# Mutating a nanobody interface against nucleoid-associated protein BWY75_02974

The starting design is a nanobody that sits across the helices and C-terminal tail of the bacterial nucleoid-associated protein BWY75_02974. CDR1 rests on the helices, while CDR2, CDR3 and part of the framework surround the tail. All structures and binding effects here are model predictions, so experiments could tell a different story.

Target: MQPDFEQIMRSMSKAQEQLMKVQGELSNTVVEGQAGGGAVKITCNGEFSFKSLKIKPEAVDLSDLSMLEDLILAAVNDASRKAKEAGEEKMKSSMSGIPMPPGLF

Starting nanobody: QVQLVESGGGLVQPGGSLRLSCVASGFTSIFTVMNWFRQAPGKEREFVAGVMAGYSRTYYADSVKGRFTVSRDDAKNTVYLQMNSLKPEDTGVYYCKRTDMLTLDALWGQGTQVTVSS

This is the structural model for those sequences.
């Protein structure tokens, strides 16, 4: 009988169960990125599914779209950073104290 | 395609230091574990150190605790293994492994040789 294997398998199962719970919570976590002092705002969830984009009309210069393009990229990157940070915080809080079997993964 | 590329191996005297890098191409989620393994000639591949991407929890084999440090740089998609106070017993090919904790899918690098000899 190998009680080490059974304990290891229970720890893996508990860790996977908790990770699946975290994954479900990320779906429901919405963050907002912005650029240009709020001229461009974009939302996404913790799985990086982008939900909305809002542009203030005063941010649009049709003679030079490169400014708007830069603002959109900056807002996307800001939303992505915030979503990543939210996911890491949920992982840290949810996985605290859960045994993770080193070397088995 | 996702690939792992190790680098930083070499020949070093006992007591010396090396820093290994593992660069991953492609996406790394917070559910990813990045591990270092090593294999000496004629021996089985053994766990050395690892880090979980989601919250940087680190793990070490007893034989390397206090001497090796694993860390990661998410901006470069890179995991490092700082190896200090190297011993001849640390000689081997060092492999990086990436595992998705939700699916258990795993990917191995090709390895980098570390030789510790006087």
């Amino acid at each position: 009988m190998q009680p080490d294997f059974e304990q290891i398998m229970r720890s893996m199962s508990k860790a996977q169960e908790q990770l699946m719970k975290v994954q479900g919570e990320l779906s429901n976590t919405v963050v907002e990125g912005q650029a240009g002092g709020g001229a461009v705002k974009i939302t996404c969830n913790g799985e990086f599914s982008f939900k909305s984009l809002k542009i203030k009309p005063e941010a649009v210069d049709l003679s030079d779209l490169s400014m708007l393009e830069d603002l959109i990229l900056a807002a996307v990157n800001d939303a992505s950073r915030k979503a990543k940070e939210a996911g890491e915080e949920k992982m840290k809080s949810s996985m605290s104290g859960i045994p993770m079997p080193p070397g088995l993964f | 395609q996702v690939q792992l590329v190790e680098s930083g191996g070499g020949l070093v005297q006992p007591g010396g230091s090396l820093r290994l890098s593992c660069v991953a191409s492609g996406f790394t989620s917070i559910f990813t574990v990045m591990n270092w393994f090593r294999q000496a000639p004629g021996k089985e591949r053994e766990f050395v150190a690892g880090v979980m991407a989601g919250y940087s929890r680190t793990y070490y084999a007893d034989s390397v605790k206090g001497r090796f440090t694993v860390s990661r740089d998410d901006a470069k998609n890179t995991v490092y293994l700082q190896m200090n106070s190297l011993k001849p017993e640390d000689t081997g090919v060092y492999y990086c492994k990436r595992t998705d904790m939700l699916t258990l899918d795993a990917l191995w690098g090709q390895g980098t040789q570390v030789t510790v000899s006087s």

Numbering runs sequentially along each chain, without an antibody scheme. Binder Ile30, Phe31 and Met52 gather around target Met91, and binder Asn35 and Lys97 hydrogen-bond to the backbone of the target's last residue, Phe105. Each mutant is compared with the baseline, the best design up to that point.

## The helical face and the approach to the tail

With R57I and Y59R, predicted affinity decreases, and the starting design remains the baseline. Binder Arg57 normally hydrogen-bonds to the backbone of target Ile98, while binder Tyr59 covers target Met100 and Pro102. The mutant cannot be placed reliably, but losing a donor and putting a charge on a nonpolar patch could both hurt.

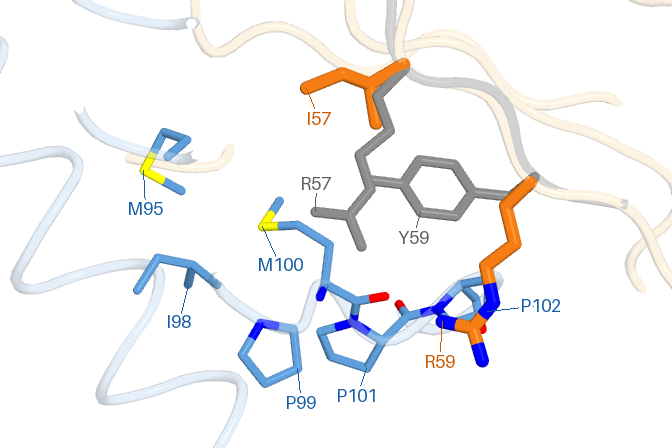
R57I and Y59R laid onto the baseline pose near target Ile98, Met100 and Pro102, with old side chains gray, new ones orange and target residues blue. Throughout, dashed lines are the polar contacts of just the one model drawn; the text goes by what most predictions agree on, which may be fewer bonds.

The pair F31Y and Y59W is predicted to be advantageous and becomes the baseline. Binder Tyr31 gives up target Val22 and Leu26 but gains a hydrogen bond to Glu47. Binder Trp59 still covers target Met100 and Pro102, and adds a hydrogen bond to the Met100 backbone. Either new bond could contribute.

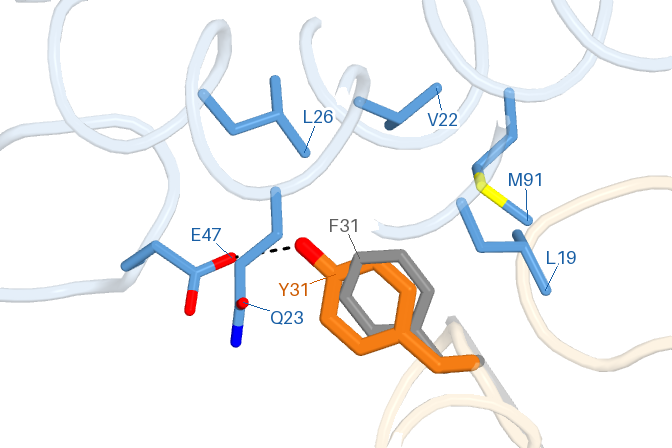
F31Y among target Leu19, Gln23, Glu47 and Met91.

Adding T28I and Y55G increases predicted affinity, and both carry forward. Binder position 28 has no stable target contact before or after. Removing the binder's Tyr55 ring sacrifices contacts with target Met91, Lys92 and Met95, but the glycine backbone hydrogen-bonds to target Glu88, perhaps because the loop can settle differently.

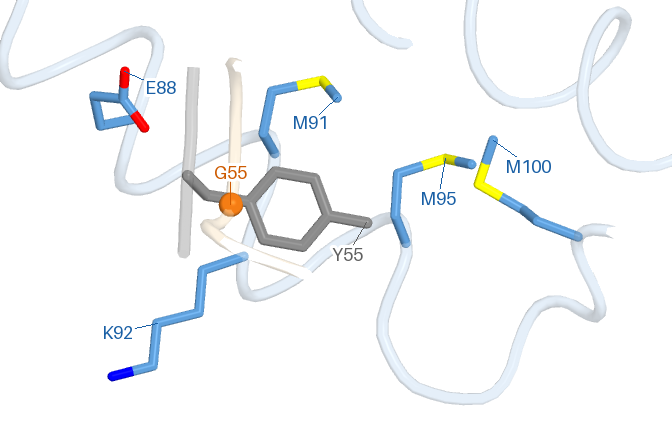
Y55G beside target Glu88, Met91, Lys92 and Met95.

## Around target Met91

For Y31L with M52W, the predicted effect is strongly negative, leaving the baseline unchanged. Leucine cannot reproduce binder Tyr31's bond to target Glu47, and tryptophan may crowd the space binder Met52 fills between target Leu19, Met91 and Met100. The mutant's placement is too uncertain to confirm either idea.

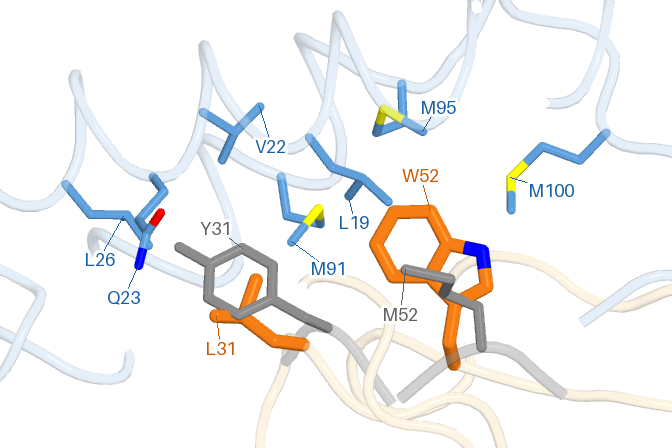
Y31L and M52W near target Leu19, Met91 and Met100.

Y31H with G54L is predicted to be very damaging and is dropped. No dependable binding geometry emerges. Histidine may fall short of target Glu47, while leucine adds bulk where binder Gly54 only grazes target Glu88 and Met91.

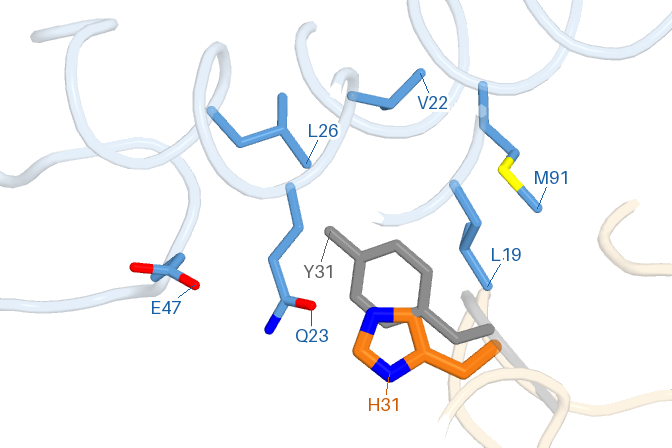
Y31H with target Gln23, Glu47 and Met91.

Predicted affinity decreases sharply with I30H and K97L, so neither is kept. In the baseline, binder Ile30 lies against target Gly87 and Met91, and binder Lys97 bonds to the target's Phe105 backbone. The mutations make the first site more polar and remove the second's donor, though the resulting arrangement is uncertain.

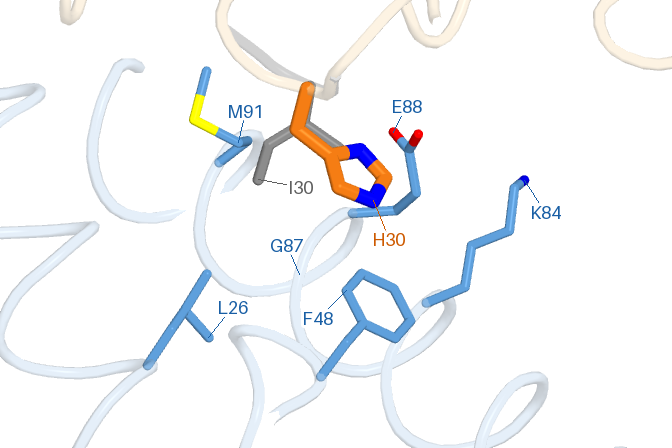
I30H superimposed on the baseline pose near target Gly87, Glu88 and Met91.

## The tail and its neighbouring helices

I30V with R57H has a negative predicted effect and is set aside. Binder Val30 retains the isoleucine's contacts and adds target Glu88. Binder Arg57 by now bonds to the backbones of target Met95 and Ile98, whereas the shorter histidine keeps only the Met95 bond. Binder Met52 also loses target Leu19 and Met100, suggesting a looser fit.

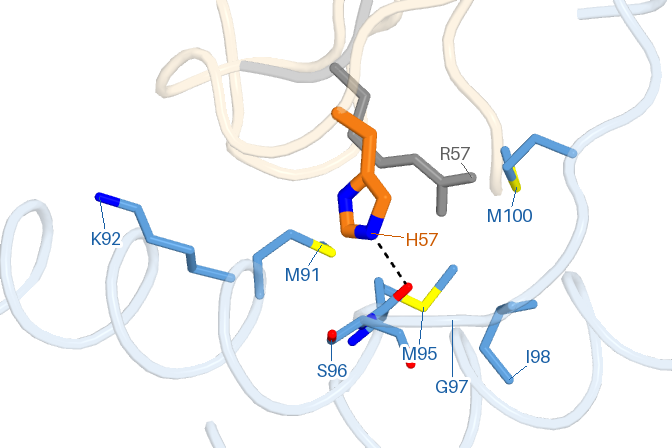
R57H alongside target Met95, Ile98 and Met100.

Combining W59L and M101Y greatly decreases predicted affinity, and the baseline stands. Leucine removes the ring covering target Met100 and Pro102. Tyrosine may fit less easily than the binder's flexible Met101 among target Leu19, Met100 and Phe105, but there is no trustworthy mutant structure to check.

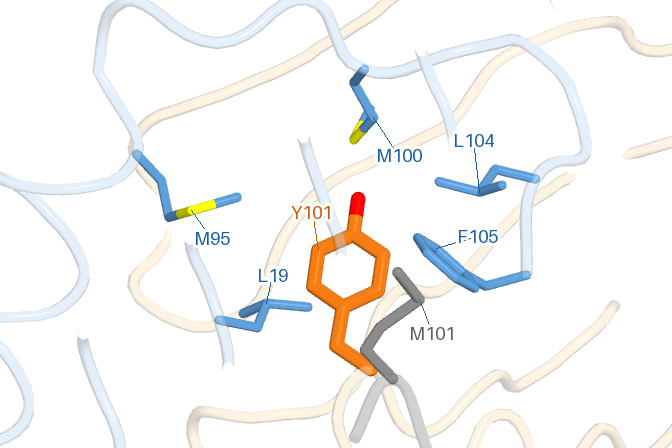
M101Y near target Leu19, Met100 and Phe105.

W59Y with T99V is predicted to be highly damaging and is discarded. Both new side chains keep their nonpolar contacts, but the hydrogen bonds from binder Trp59 and Thr99 to the backbones of target Met100 and Phe105 disappear, as does binder Met101's bond to target Gln16. Valine resembles threonine without the hydroxyl, so shape alone may be insufficient here.

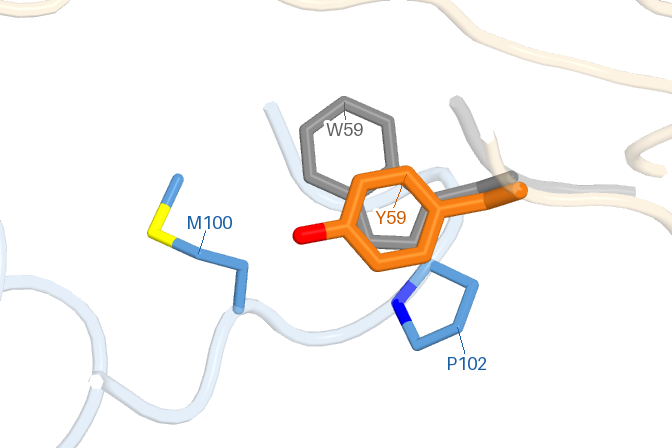
W59Y against target Met100 and Pro102.

With R57Y and T99Y, predicted affinity decreases, so neither carries forward. Binder Tyr57 spreads over target Lys92, Met95, Ser96 and Met100, and binder Tyr99 touches target Phe105. However, their predecessors' hydrogen bonds to target Ile98 and Phe105 are lost, along with binder Tyr31's bond to target Glu47. The broader contact apparently fails to compensate.

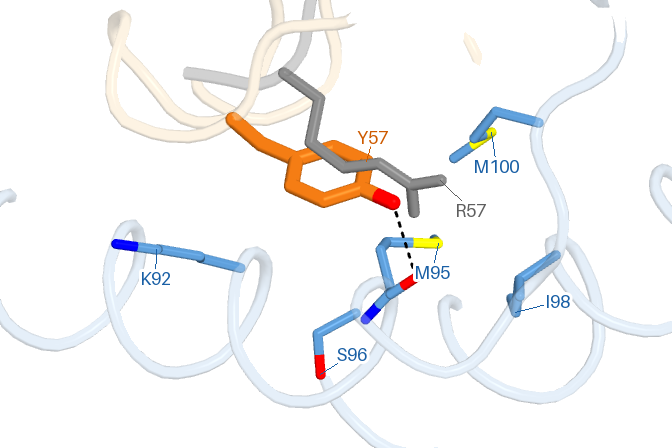
R57Y beside target Lys92, Met95, Ser96 and Met100.

The predicted effect of Y31K plus T99F is strongly negative, and the baseline holds. Lysine might seem a natural partner for target Glu47, but it lacks the ring that meets target Gln23 and Met91. Phenylalanine removes the hydroxyl beside target Phe105. With the mutant's position unresolved, both explanations are tentative.

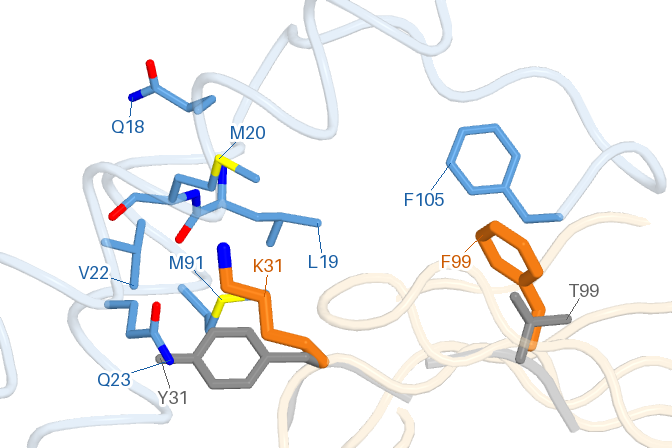
Y31K and T99F overlaid on the baseline pose near target Gln23, Met91 and Phe105.

G54L together with T99D is predicted to be damaging and is not retained. Binder Leu54 reaches target Leu26, Gly87 and Met91, but binder Ile30 loses the latter two, as though displaced. Binder Asp99 only brushes target Phe105 and lacks the threonine's hydrogen bond, possibly because the chain's terminal carboxylate repels it.

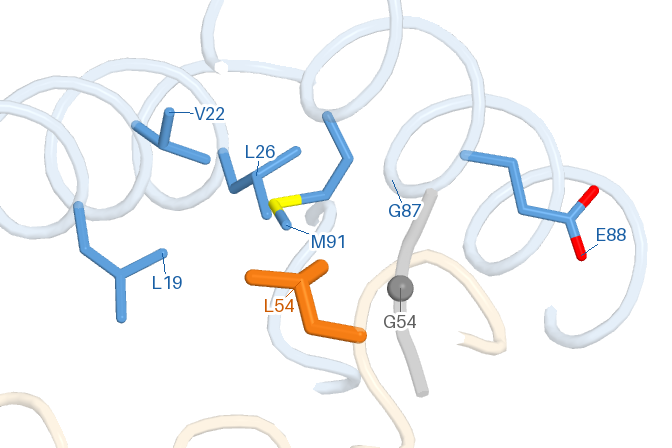
G54L among target Leu26, Gly87 and Met91.

I30T and Y31W bring a large decrease in predicted affinity and are left behind. The complex cannot be modelled with confidence. Threonine offers target Met91 less nonpolar surface, and tryptophan, although aromatic, lacks the tyrosine hydroxyl that meets target Glu47.

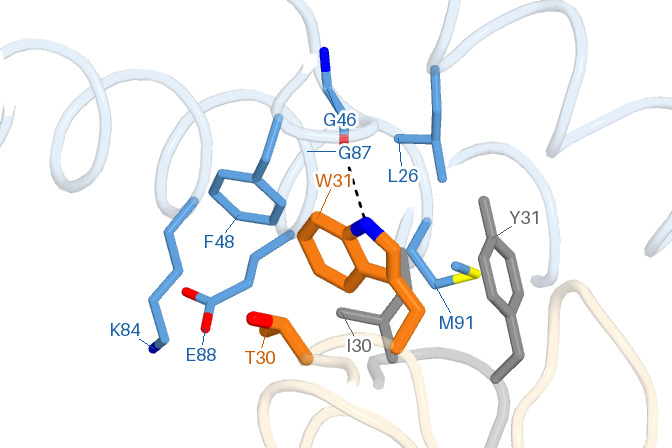
Y31W and I30T near target Leu26, Gly87 and Met91.

For Y31F with N35G, the predicted effect is markedly negative, so the baseline stays. Binder Phe31 recovers its original contacts but forfeits the bond to target Glu47, and glycine removes binder Asn35's bond to target Phe105. Framework Phe37 and Phe47 exchange target Gly103 for Phe105, suggesting that the tail shifts.

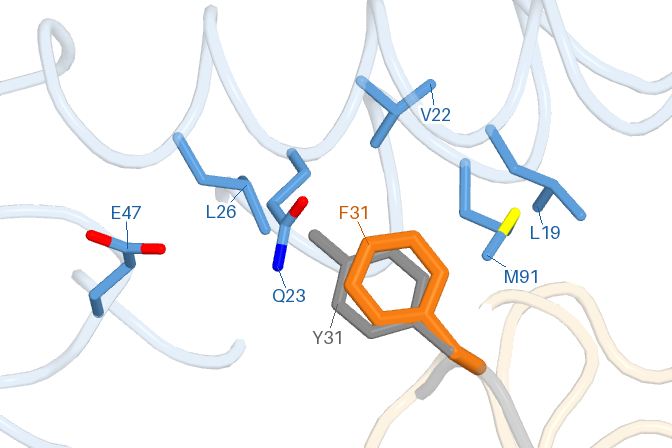
Y31F with target Val22, Leu26, Glu47 and Met91.

## The loops at the interface rim

A53I with S56G increases predicted affinity and gives a new baseline. Binder position 53 only skims target Glu88 before and after, and binder Gly56 now does likewise. Framework Arg72 regains the salt bridge to Glu88 seen at the start, so the benefit may be indirect. Binder Trp59 loses its bond to target Met100, which therefore seems dispensable.

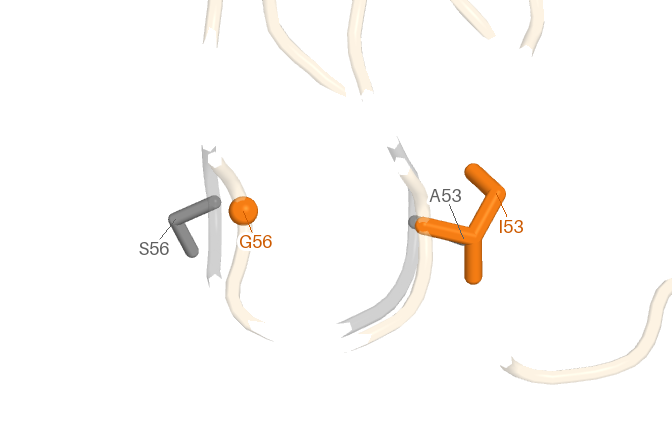
A53I and S56G, with no target residue close enough to be drawn.

D100R with A106D is predicted to be advantageous, and both join the baseline. Neither binder position holds a lasting target contact, before or after. Elsewhere, binder Val33 gains target Phe105 as binder Lys97 loses it, and binder Met52 trades target Leu19 for Met95 and Met100. These contacts do not clearly explain the gain.

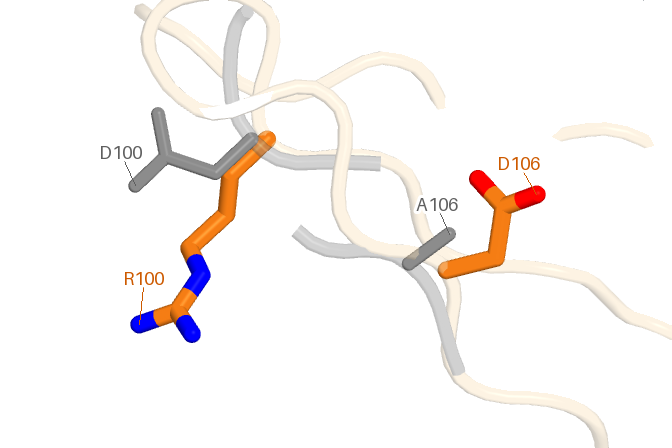
D100R and A106D, with no target residue near enough to show.

Predicted affinity decreases steeply with G55W and M101E, and both are dropped. Tryptophan could disturb the binder backbone that bonds to target Glu88, while glutamate would put a charge between target Leu19 and Phe105. No reliable placement is available to test this.

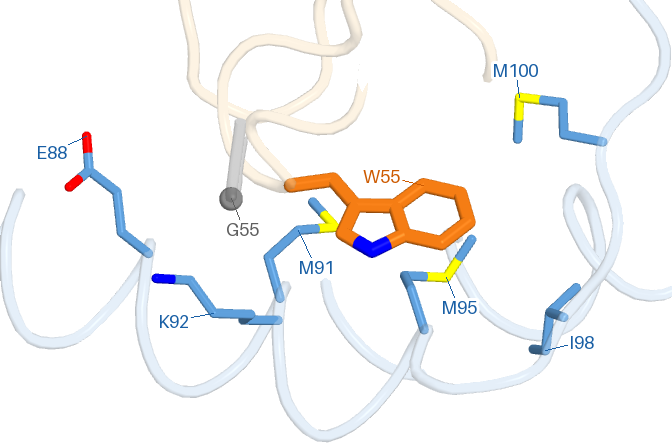
G55W near target Glu88, Met91, Lys92 and Met95.

I30T plus G54W is predicted to be severely damaging, leaving the baseline in place. Threonine may weaken the contact with target Gly87 and Met91, and tryptophan may crowd the spot where glycine lightly meets target Glu88 and Met91. How this mutant sits is unclear.

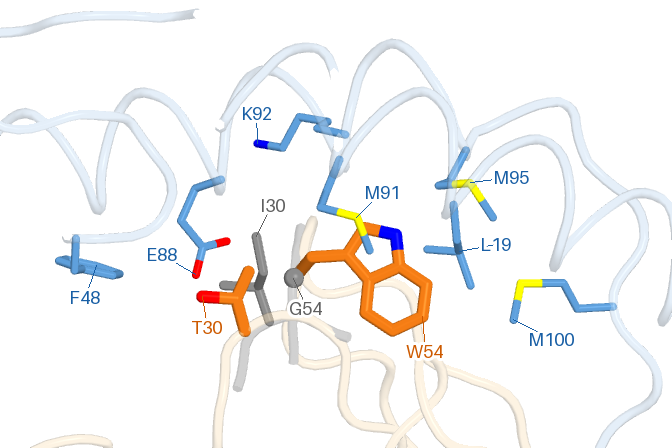
I30T and G54W laid onto the baseline pose near target Glu88 and Met91.

## What the target wants from a binder

The best design carries T28I, F31Y, A53I, Y55G, S56G, Y59W, D100R and A106D. Its predicted binding is far better than the starting design's, and its interface is modelled confidently. Because the mutations come in pairs, none earns individual credit.

Final nanobody: QVQLVESGGGLVQPGGSLRLSCVASGFISIYTVMNWFRQAPGKEREFVAGVMIGGGRTWYADSVKGRFTVSRDDAKNTVYLQMNSLKPEDTGVYYCKRTRMLTLDDLWGQGTQVTVSS

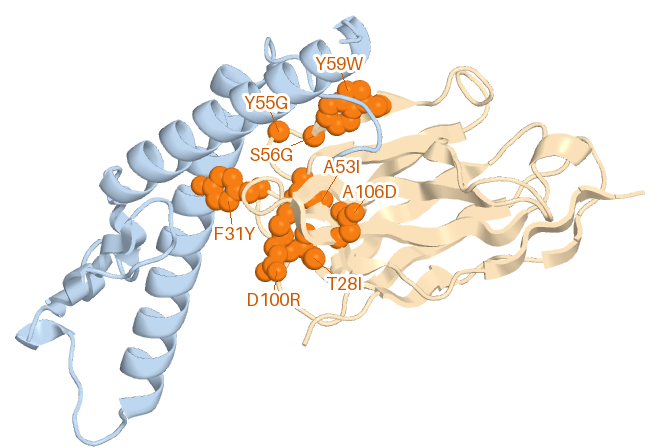
The final complex, with the target pale blue, the binder pale orange and side chains that differ from the start as orange spheres.

On the helices, the predictions favor nonpolar binder side chains: Ile30 and Met52 around target Met91, and Met101 and Leu102 against target Leu19. Binder Tyr31 supplies both a ring and a hydroxyl for target Glu47. Glycines suit binder positions 54 and 55, while framework Arg72 and Asp74 pair with target Glu88 and Lys84.

Along the tail, they favor aromatic cover from binder Phe37, Phe47 and Trp59, backbone hydrogen bonds from binder Asn35, Arg57 and Lys97, and the binder's small Thr99 beside target Phe105.

The paired results argue against replacing binder Tyr31, Arg57 or Thr99, adding bulk at positions 54 and 55, or putting polar side chains at 30 and 101. Extra contact tends not to pay when hydrogen bonds are lost, whereas positions with little direct contact can still raise predicted affinity.